# Editing a minibinder against a Chloroflexota tetratricopeptide repeat protein

The binder covered a largely helical surface of a tetratricopeptide repeat protein from Chloroflexota, where exposed hydrophobic side chains lay among charged and polar ones.

Target sequence: MSTTKPKTGLREFTEFDVRVGQAWSQHVRKQDESAVREFQKLLEEWPDHIDANLGLALSQRALGQASRAADLFKKVITLIKAEMGKGVDDTSRFQMLLRLVEQHLVETEKLKA

Starting 85-residue minibinder: GSEVEKVIEEIEREFREELEENESLGEMLKAVKQYRDGEISAREAFMKAFEYAIIFSYSSKKSERDQEAFDEIWEVVAEVFEEAQ

The predicted pose of the binder on its target:
């Protein structure tokens, strides 16, 4: 999970959470133009939301926007490191996510050439 | 190996209804099975499973059983990713 979470996984849900999930669903269904628009709206409300920034990065790369995707991956890396610096209890998941996003950044930087 | 195969079979037996009714859980396990079958790389399987894990985490309707299935599947996903490093 991207933030502090209840231990059981049964947590209070907001309308924002539902919209994040819907935007990610658009991305996995290859509807990346729609996903970009939805992630951008979400990020107007919550600029540093990790999962929304990551979804936007992946959707932009899927649309061929390598430079935009690279900038977003760098932002996500910074955000993840900041969360890990707070002593989060989900350190292992954040470490795996960080490694994945760093790999995406390396690959995406090659596409900018 | 045969240990991952046994864990997959146990998950499918224990959580059949959850896997059929929750797309994210089904897709996460499917990614692991596709890696096992040589259809995709470990990195591809991890990324696919991770994307559906995000969708699962943002679902407003998940039972305690759904969460148990998720935890078991995620453990297998993490093992696949670490073994491929």
């Amino acid at each position: 999970m991207s933030t502090t979470k209840p231990k059981t996984g049964l947590r209070e849900f907001t309308e924002f959470d539902v919209r994040v999930g819907q935007a990610w669903s658009q991305h996995v269904r290859k509807q990346d133009e729609s996903a970009v628009r939805e992630f951008q709206k979400l990020l107007e409300e919550w600029p540093d939301h990790i999962d929304a920034n990551l979804g936007l990065a992946l959707s932009q790369r899927a649309l061929g926007q390598a430079s935009r995707a690279a900038d977003l991956f760098k932002k996500v890396i910074t955000l993840i490191k900041a969360e890990m610096g707070k002593g989060v209890d989900d350190t292992s998941r954040f470490q795996m996510l960080l490694r994945l996003v760093e790999q995406h950044l390396v690959e995406t930087e090659k596409l900018k050439a | 190996g045969s240990e991952v195969e046994k864990v997959i079979e146990e998950i499918e037996r224990e959580f059949r209804e959850e896997l059929e009714e929750n797309e994210s859980l089904g897709e996460m396990l499917k990614a692991v099975k596709q890696y096992r079958d040589g259809e995709i790389s470990a990195r591809e399987a991890f990324m696919k499973a991770f994307e559906y894990a995000i969708i699962f985490s943002y679902s407003s309707k998940k039972s305690e059983r759904d969460q148990e299935a998720f935890d078991e599947i995620w453990e297998v996903v993490a093992e696949v990713f670490e073994e491929a490093q």

Binder helix 3 made most of the contacts. Its F46, M47 and F50 lay against target L100 and its neighbors, E51, I54 and I55 met target W24, and Y58 reached target D51. Helix 4 covered target M96, while binder E23, R43 and E82 formed salt bridges with target R29, E107 and R99, respectively.

All structures and effects on binding were computed rather than measured. Each step edited the best design so far, termed the reference, and was compared with it. Edits always refer to binder residues.

## Step 1: I54H/Y58L/K62Y

According to the model, binding fell sharply after I54H/Y58L/K62Y. In the reference, I54 rested on target W24, loop residue K62 only grazed the target, and Y58 packed around target V20 and G21 while hydrogen-bonding to H49 and D51. Leucine cannot form those bonds, a plausible cost, but the variant had no reliable pose and the edits could not be separated. The starting design remained the reference.

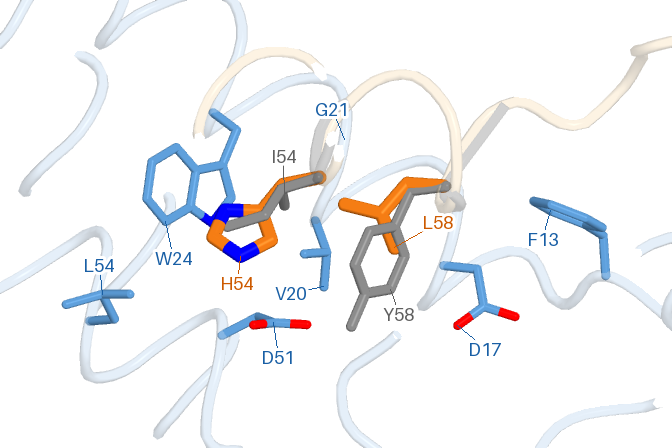
Y58L and I54H laid onto the earlier pose near target V20, W24 and D51, with old side chains gray, new ones orange and target residues blue. The close-ups each come from a single predicted structure, whose polar contacts are dashed; the text counts only contacts that most of the models share.

## Step 2: R43K/F46I/Y58W

The binder was modified through R43K/F46I/Y58W, and its predicted affinity fell. On helix 3, K43 preserved the salt bridge to target E107, but the smaller I46 held only L100 and lost M96. W58 kept a hydrogen bond to target D51 while losing G21 and the bond to H49. The E82 salt bridge also disappeared. Poorer fit at either aromatic position may have contributed, and the edits were dropped.

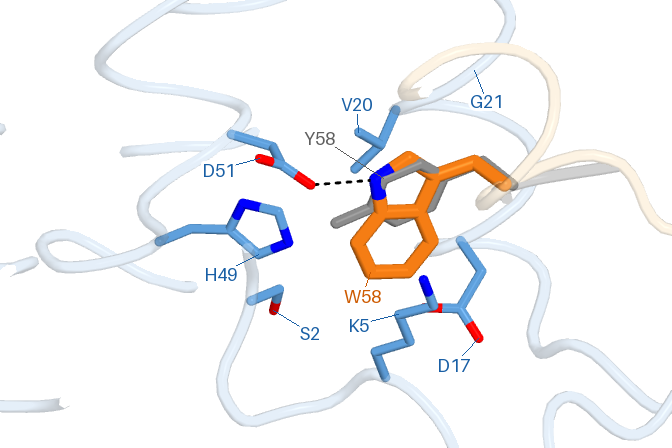
Y58W beside target D17, V20, G21, H49 and D51.

## Step 3: S59M

S59M seemed to leave predicted affinity intact. In the loop after helix 3, both serine and methionine only brushed target F13, so the added hydrophobic bulk apparently found nothing to fill. Serine was retained.

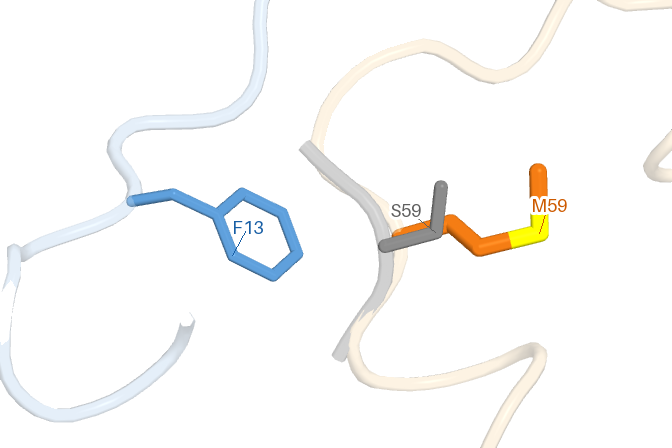
S59M near target F13.

## Step 4: I55V

Taken on its own, I55V appeared to favor binding in the model. Valine, one carbon smaller, still packed on target W24 and V28. Elsewhere, contacts loosened between binder M47 and target L58, binder E51 and target V28, and binder Y58 and target H49. The contacts did not explain the gain, although a smaller side chain may have let helix 3 seat more comfortably. This variant became the reference.

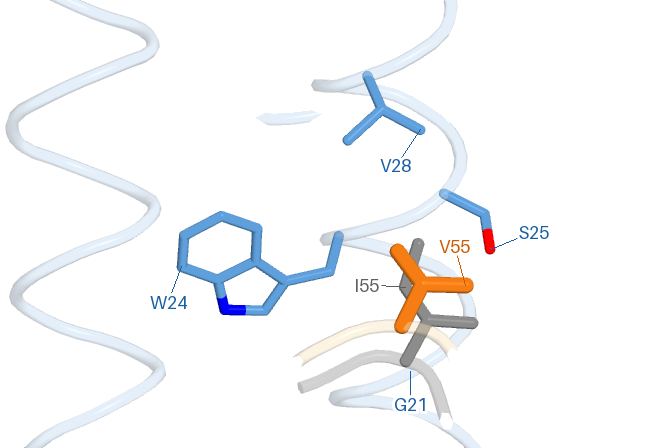
I55V among target G21, W24, S25 and V28.

## Step 5: V55R/Y58H

Put simply, V55R/Y58H was predicted to make the binder hold far less tightly. No dependable pose emerged. Arginine brought length and charge to the hydrophobic contact with target W24 and V28, while histidine shortened the side chain that had reached target D51. Either could have been disruptive, and neither was kept.

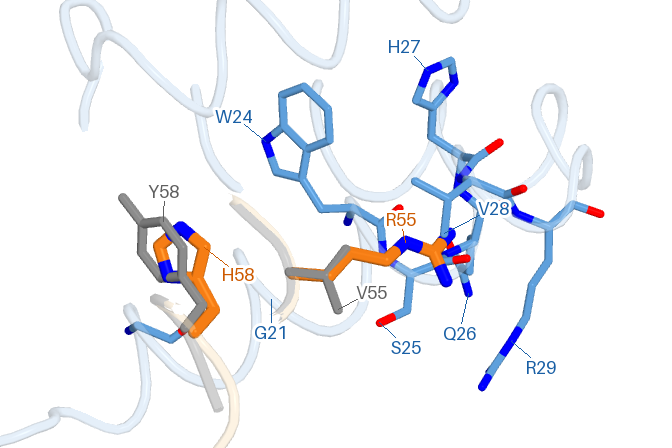
Y58H and V55R laid onto the earlier pose near target D17, G21, W24 and V28.

## Step 6: E51H

The effect of E51H was a large drop in computed affinity. Histidine still packed on target W24 and L58 from the middle of helix 3, but lost the glutamate's hydrogen bond to target H27. Packing alone therefore seemed insufficient here, and the carboxylate was retained.

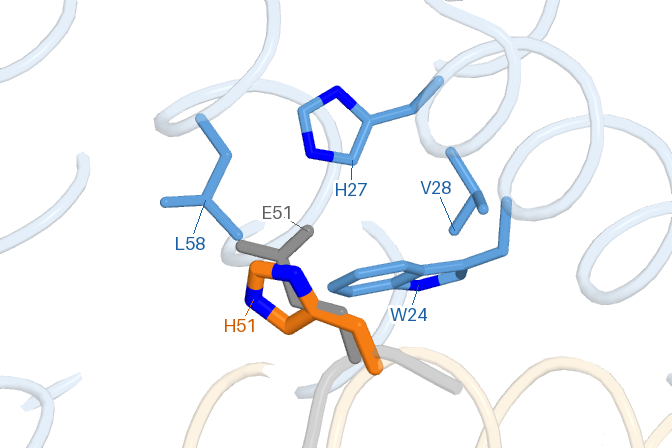
E51H beside target W24, H27, V28 and L58.

## Step 7: K62M

Modelled binding after K62M moved neither up nor down to any clear extent. The loop lysine had skimmed target F13, whereas methionine packed on P6 near the target's N-terminus. This peripheral contact apparently offered little, and the reference was unchanged.

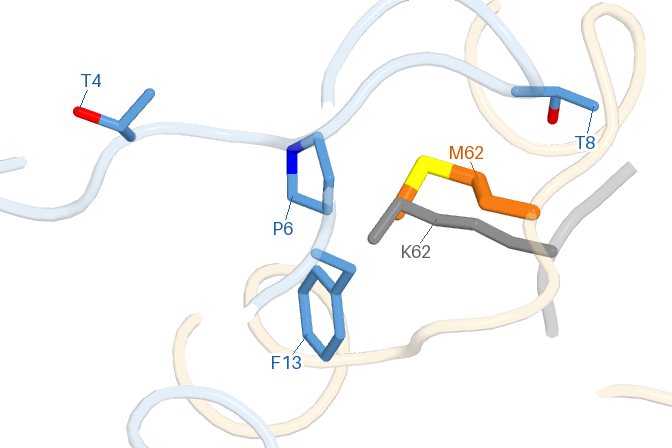
K62M near target P6 and F13.

## Step 8: E51L/V55N/Q67Y

With E51L/V55N/Q67Y introduced, predicted affinity fell steeply, and the binder could not be placed with confidence. Leucine could not hydrogen-bond to target H27, and asparagine put a polar amide where valine had met W24 and V28. Q67, on helix 4, had made no lasting contact. The first two edits were thus the likelier causes, and all three were discarded.

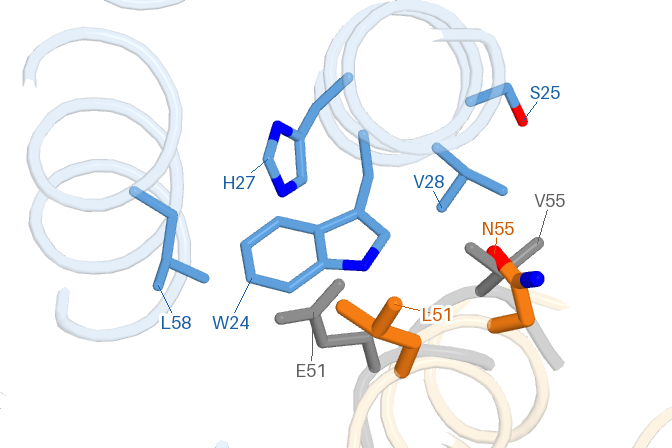
E51L and V55N near target W24, H27, V28 and L58.

## Step 9: E51Q/S57Q

E51Q/S57Q seemed to diminish affinity in the model. Q51 kept the hydrogen bond to target H27 and the packing on W24, but lost target L58. Q57, late in helix 3, only grazed target R11, F13 and R93. If position 51 was responsible, its charge or exact fit mattered beyond the hydrogen bond. The pair was not adopted.

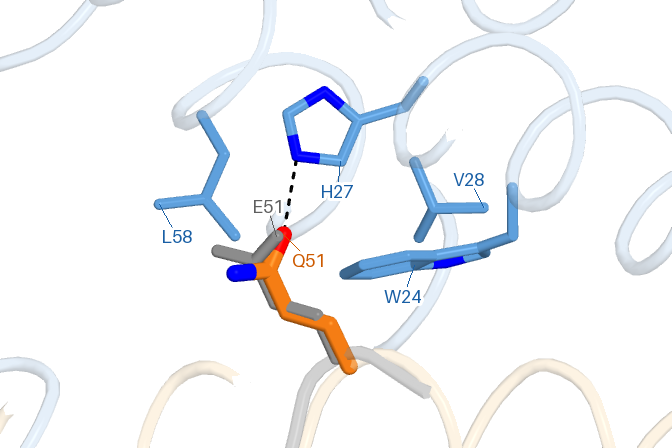
E51Q beside target W24, H27 and L58.

## Step 10: I54H

In isolation, I54H appeared neutral for predicted binding. Histidine maintained the packing on target W24 and added packing and a hydrogen bond with D51, perhaps offset by the cost of burying polar groups. It was not carried forward, but the result suggested that the loss in step 1 owed more to the other edits.

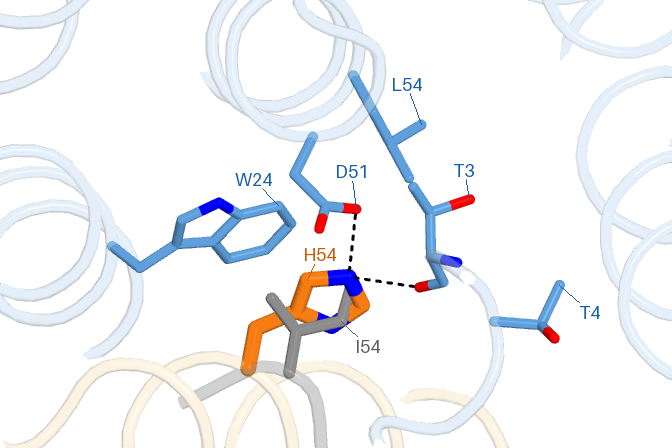
I54H near target W24, D51 and L54.

## Step 11: F81A/E82M

In short, F81A/E82M left the binder expected to hold about as tightly as before. On helix 4, alanine gave up the phenylalanine's packing on target M96 and R99, and methionine abandoned the salt bridge to R99. These contacts seemed to contribute little as they stood. The reference was retained.

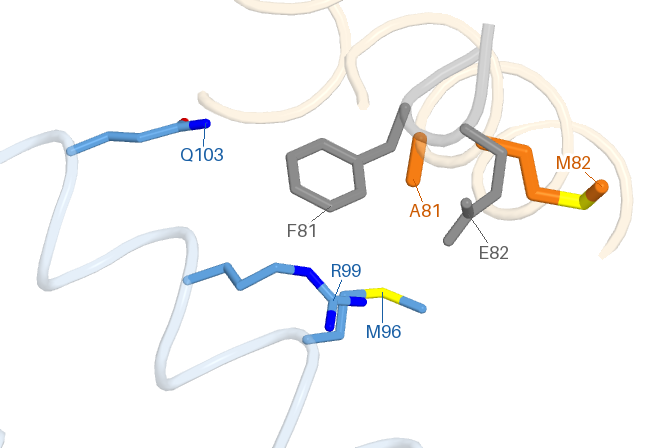
F81A and E82M near target M96, R99 and Q103.

## Step 12: E23D/Y58R

E23D/Y58R lowered predicted affinity severely. The shorter D23, on helix 2, no longer reached target R29. R58 formed salt bridges with target D17 and D51, but lost the packing on V20 and lay near the like-charged R11. The new charge pairs evidently did not offset the combined losses, and both edits were rejected.

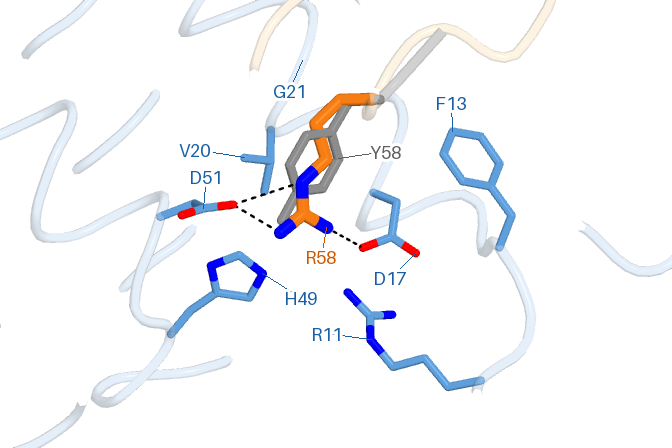
Y58R among target R11, D17, V20 and D51.

## Step 13: I54Y

By the model's estimate, binding stayed about level after I54Y. Tyrosine kept target W24, added packing on D51 and L54, and hydrogen-bonded to D51. Binder F70 and W74 also met target K5. As with histidine, extra contacts brought no clear benefit, and isoleucine stayed.

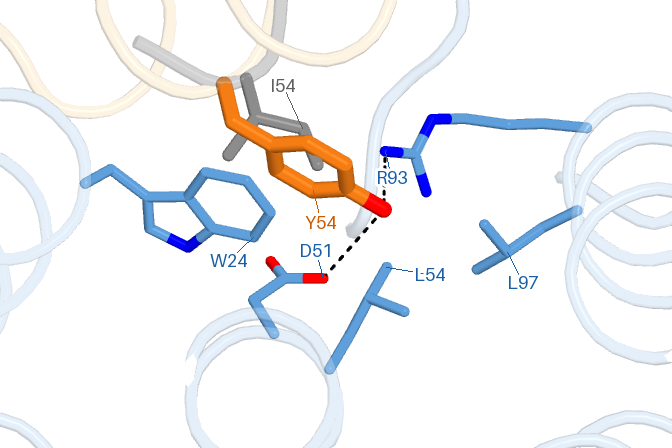
I54Y beside target W24, D51 and L54.

## Step 14: I54Q/K61D

The binder received I54Q/K61D, and its predicted affinity rose. Glutamine preserved the packing on target W24 and hydrogen-bonded to D51, while binder W74 lost target M96. Loop position 61 made no stable contact before or after. Because histidine and tyrosine had also bonded to D51, that bond alone could not explain the gain. Glutamine's flexibility or the charge reversal at 61 may have helped. Both edits entered the reference.

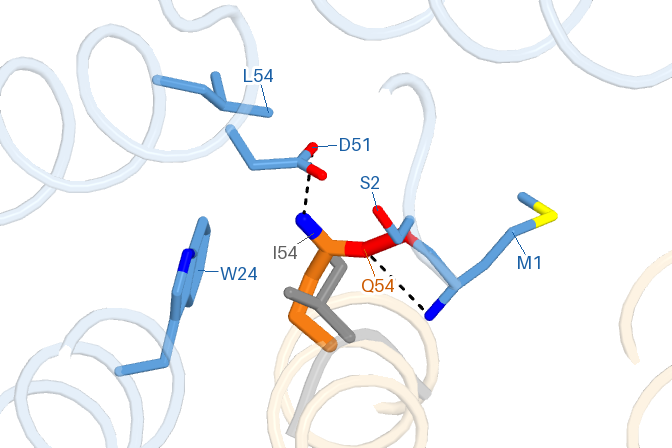
I54Q near target W24, D51 and L54.

## Step 15: E23R/Y52M/Y58H

E23R/Y52M/Y58H seemed to diminish modelled affinity greatly, leaving no credible pose. Arginine replaced the acidic partner of target R29 with a like charge, methionine removed the ring resting on target V28, and histidine again replaced the tyrosine bonded to target D51. Their shares of the loss were unresolved, and none was kept.

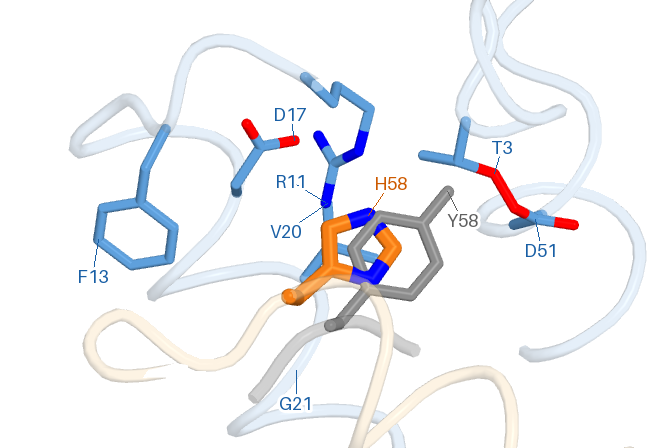
Y58H near target D17, V20, G21 and D51.

## Step 16: E51S/Y52I

Taken together, E51S/Y52I appeared to disfavor predicted binding strongly. Serine lost the hydrogen bond to target H27 and hardly reached W24, while isoleucine only skimmed V28. Binder V55 shifted from target V28 to S25, and binder F81 gained target L100. The shorter side chains probably left the W24 and V28 patch poorly covered, and the reference stood.

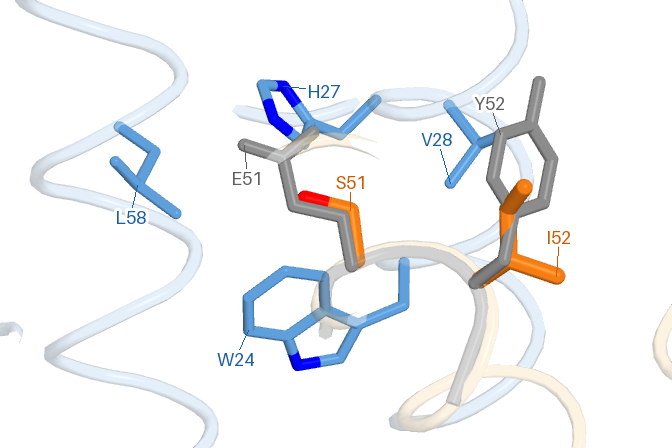
E51S and Y52I near target W24, H27 and V28.

## Step 17: S60P/A78E/F81W

Put plainly, S60P/A78E/F81W was predicted to make the binder hold more tightly. In the loop, proline added target V18 to the existing contact with F13. On helix 4, E78 lost the alanine's contact with target M96, but W81 extended from M96 across R99, L100 and Q103. The broader ring and a stiffer, more hydrophobic loop were both plausible contributors, though neither was isolated. All three edits were carried forward.

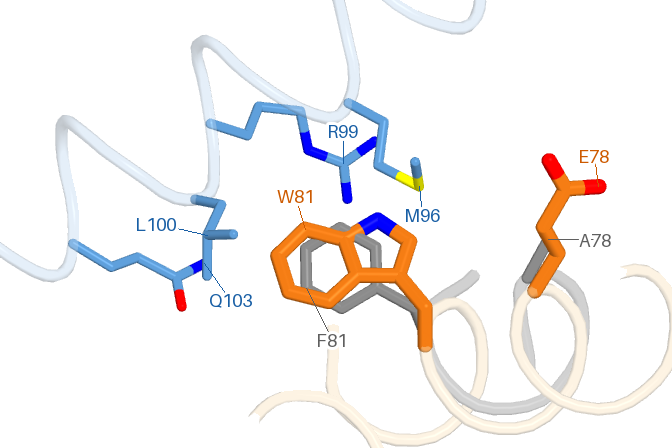
F81W and A78E beside target M96, R99, L100 and Q103.

## Step 18: E18Q/S57E

E18Q/S57E kept computed affinity essentially unchanged. Position 18, on helix 1, had no persistent target contact in either form. E57 packed on target K5 where serine had grazed F13, another N-terminal contact with no evident return. The edits were not retained.

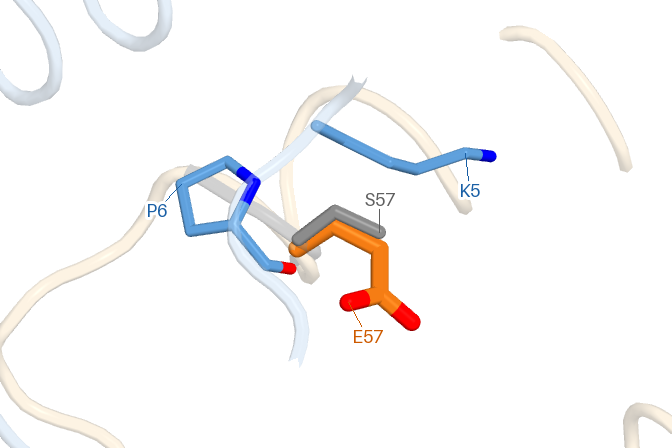
S57E near target K5 and P6.

## Step 19: S59N

In the model, S59N shifted binding in neither direction appreciably. Like serine and methionine, asparagine made only glancing contact with target F13, suggesting that this loop position lay outside the working interface. Serine remained.

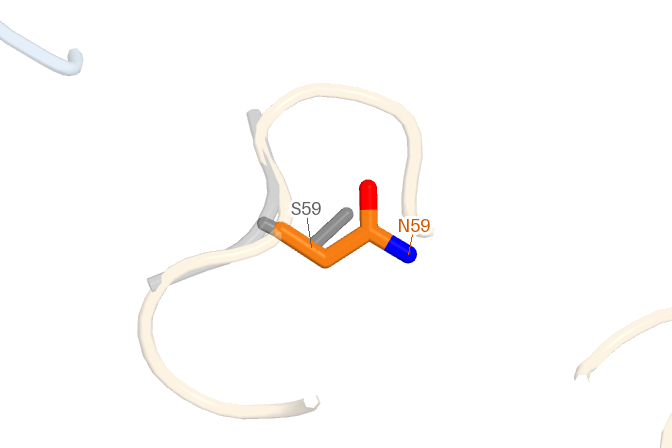
S59N, with no target residue close enough to be drawn.

## The resulting design

The best design came from step 17 and carried I54Q/V55 together with the loop and helix 4 changes, its full set of edits being I54Q/I55V/S60P/K61D/A78E/F81W. It was predicted to bind far better than the starting design, with a confidently modelled interface.

Final sequence: GSEVEKVIEEIEREFREELEENESLGEMLKAVKQYRDGEISAREAFMKAFEYAQVFSYSPDKSERDQEAFDEIWEVVEEVWEEAQ

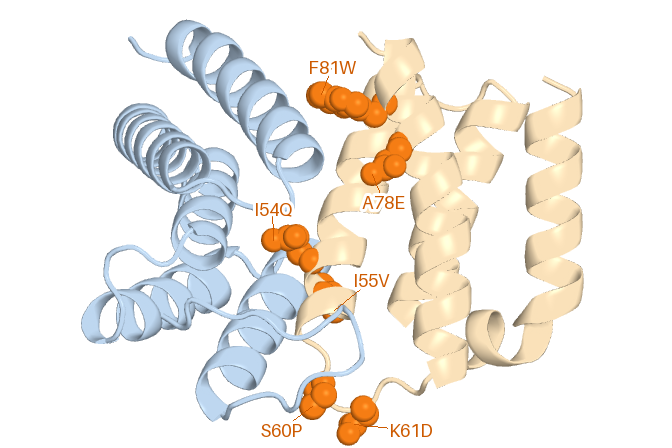
The final complex, with the target pale blue, the binder pale orange and side chains that differ from the start as orange spheres.

## What the target asked of a binder

The predictions favored a helix combining hydrophobic cover with well-placed polar groups. Binder F46, M47 and F50 covered the region around target L100, while Y52 and a small hydrophobic V55 covered target V28. Glutamate at 51, packed on target W24 and bonded to H27, had the clearest support, since every variant replacing it fared worse. The same held for tyrosine at 58, lying over target V20 and G21 and bonded to D51, although it was never edited alone. Position 54 tolerated varied side chains against W24, with glutamine favored in combination with D61.

At the margins, the predictions favored the combination containing P60 against target F13 and V18 and a broad W81 across M96, R99, L100 and Q103. The preferred design also kept binder E23 paired with target R29 and binder R43 with target E107.

Changes to avoid, judged mostly from combined edits, were replacing E51 or Y58, placing polar or charged residues at 55, and shortening or reversing the charge of E23. New contacts with the target's N-terminal stretch and substitutions at 59 brought no predicted gain.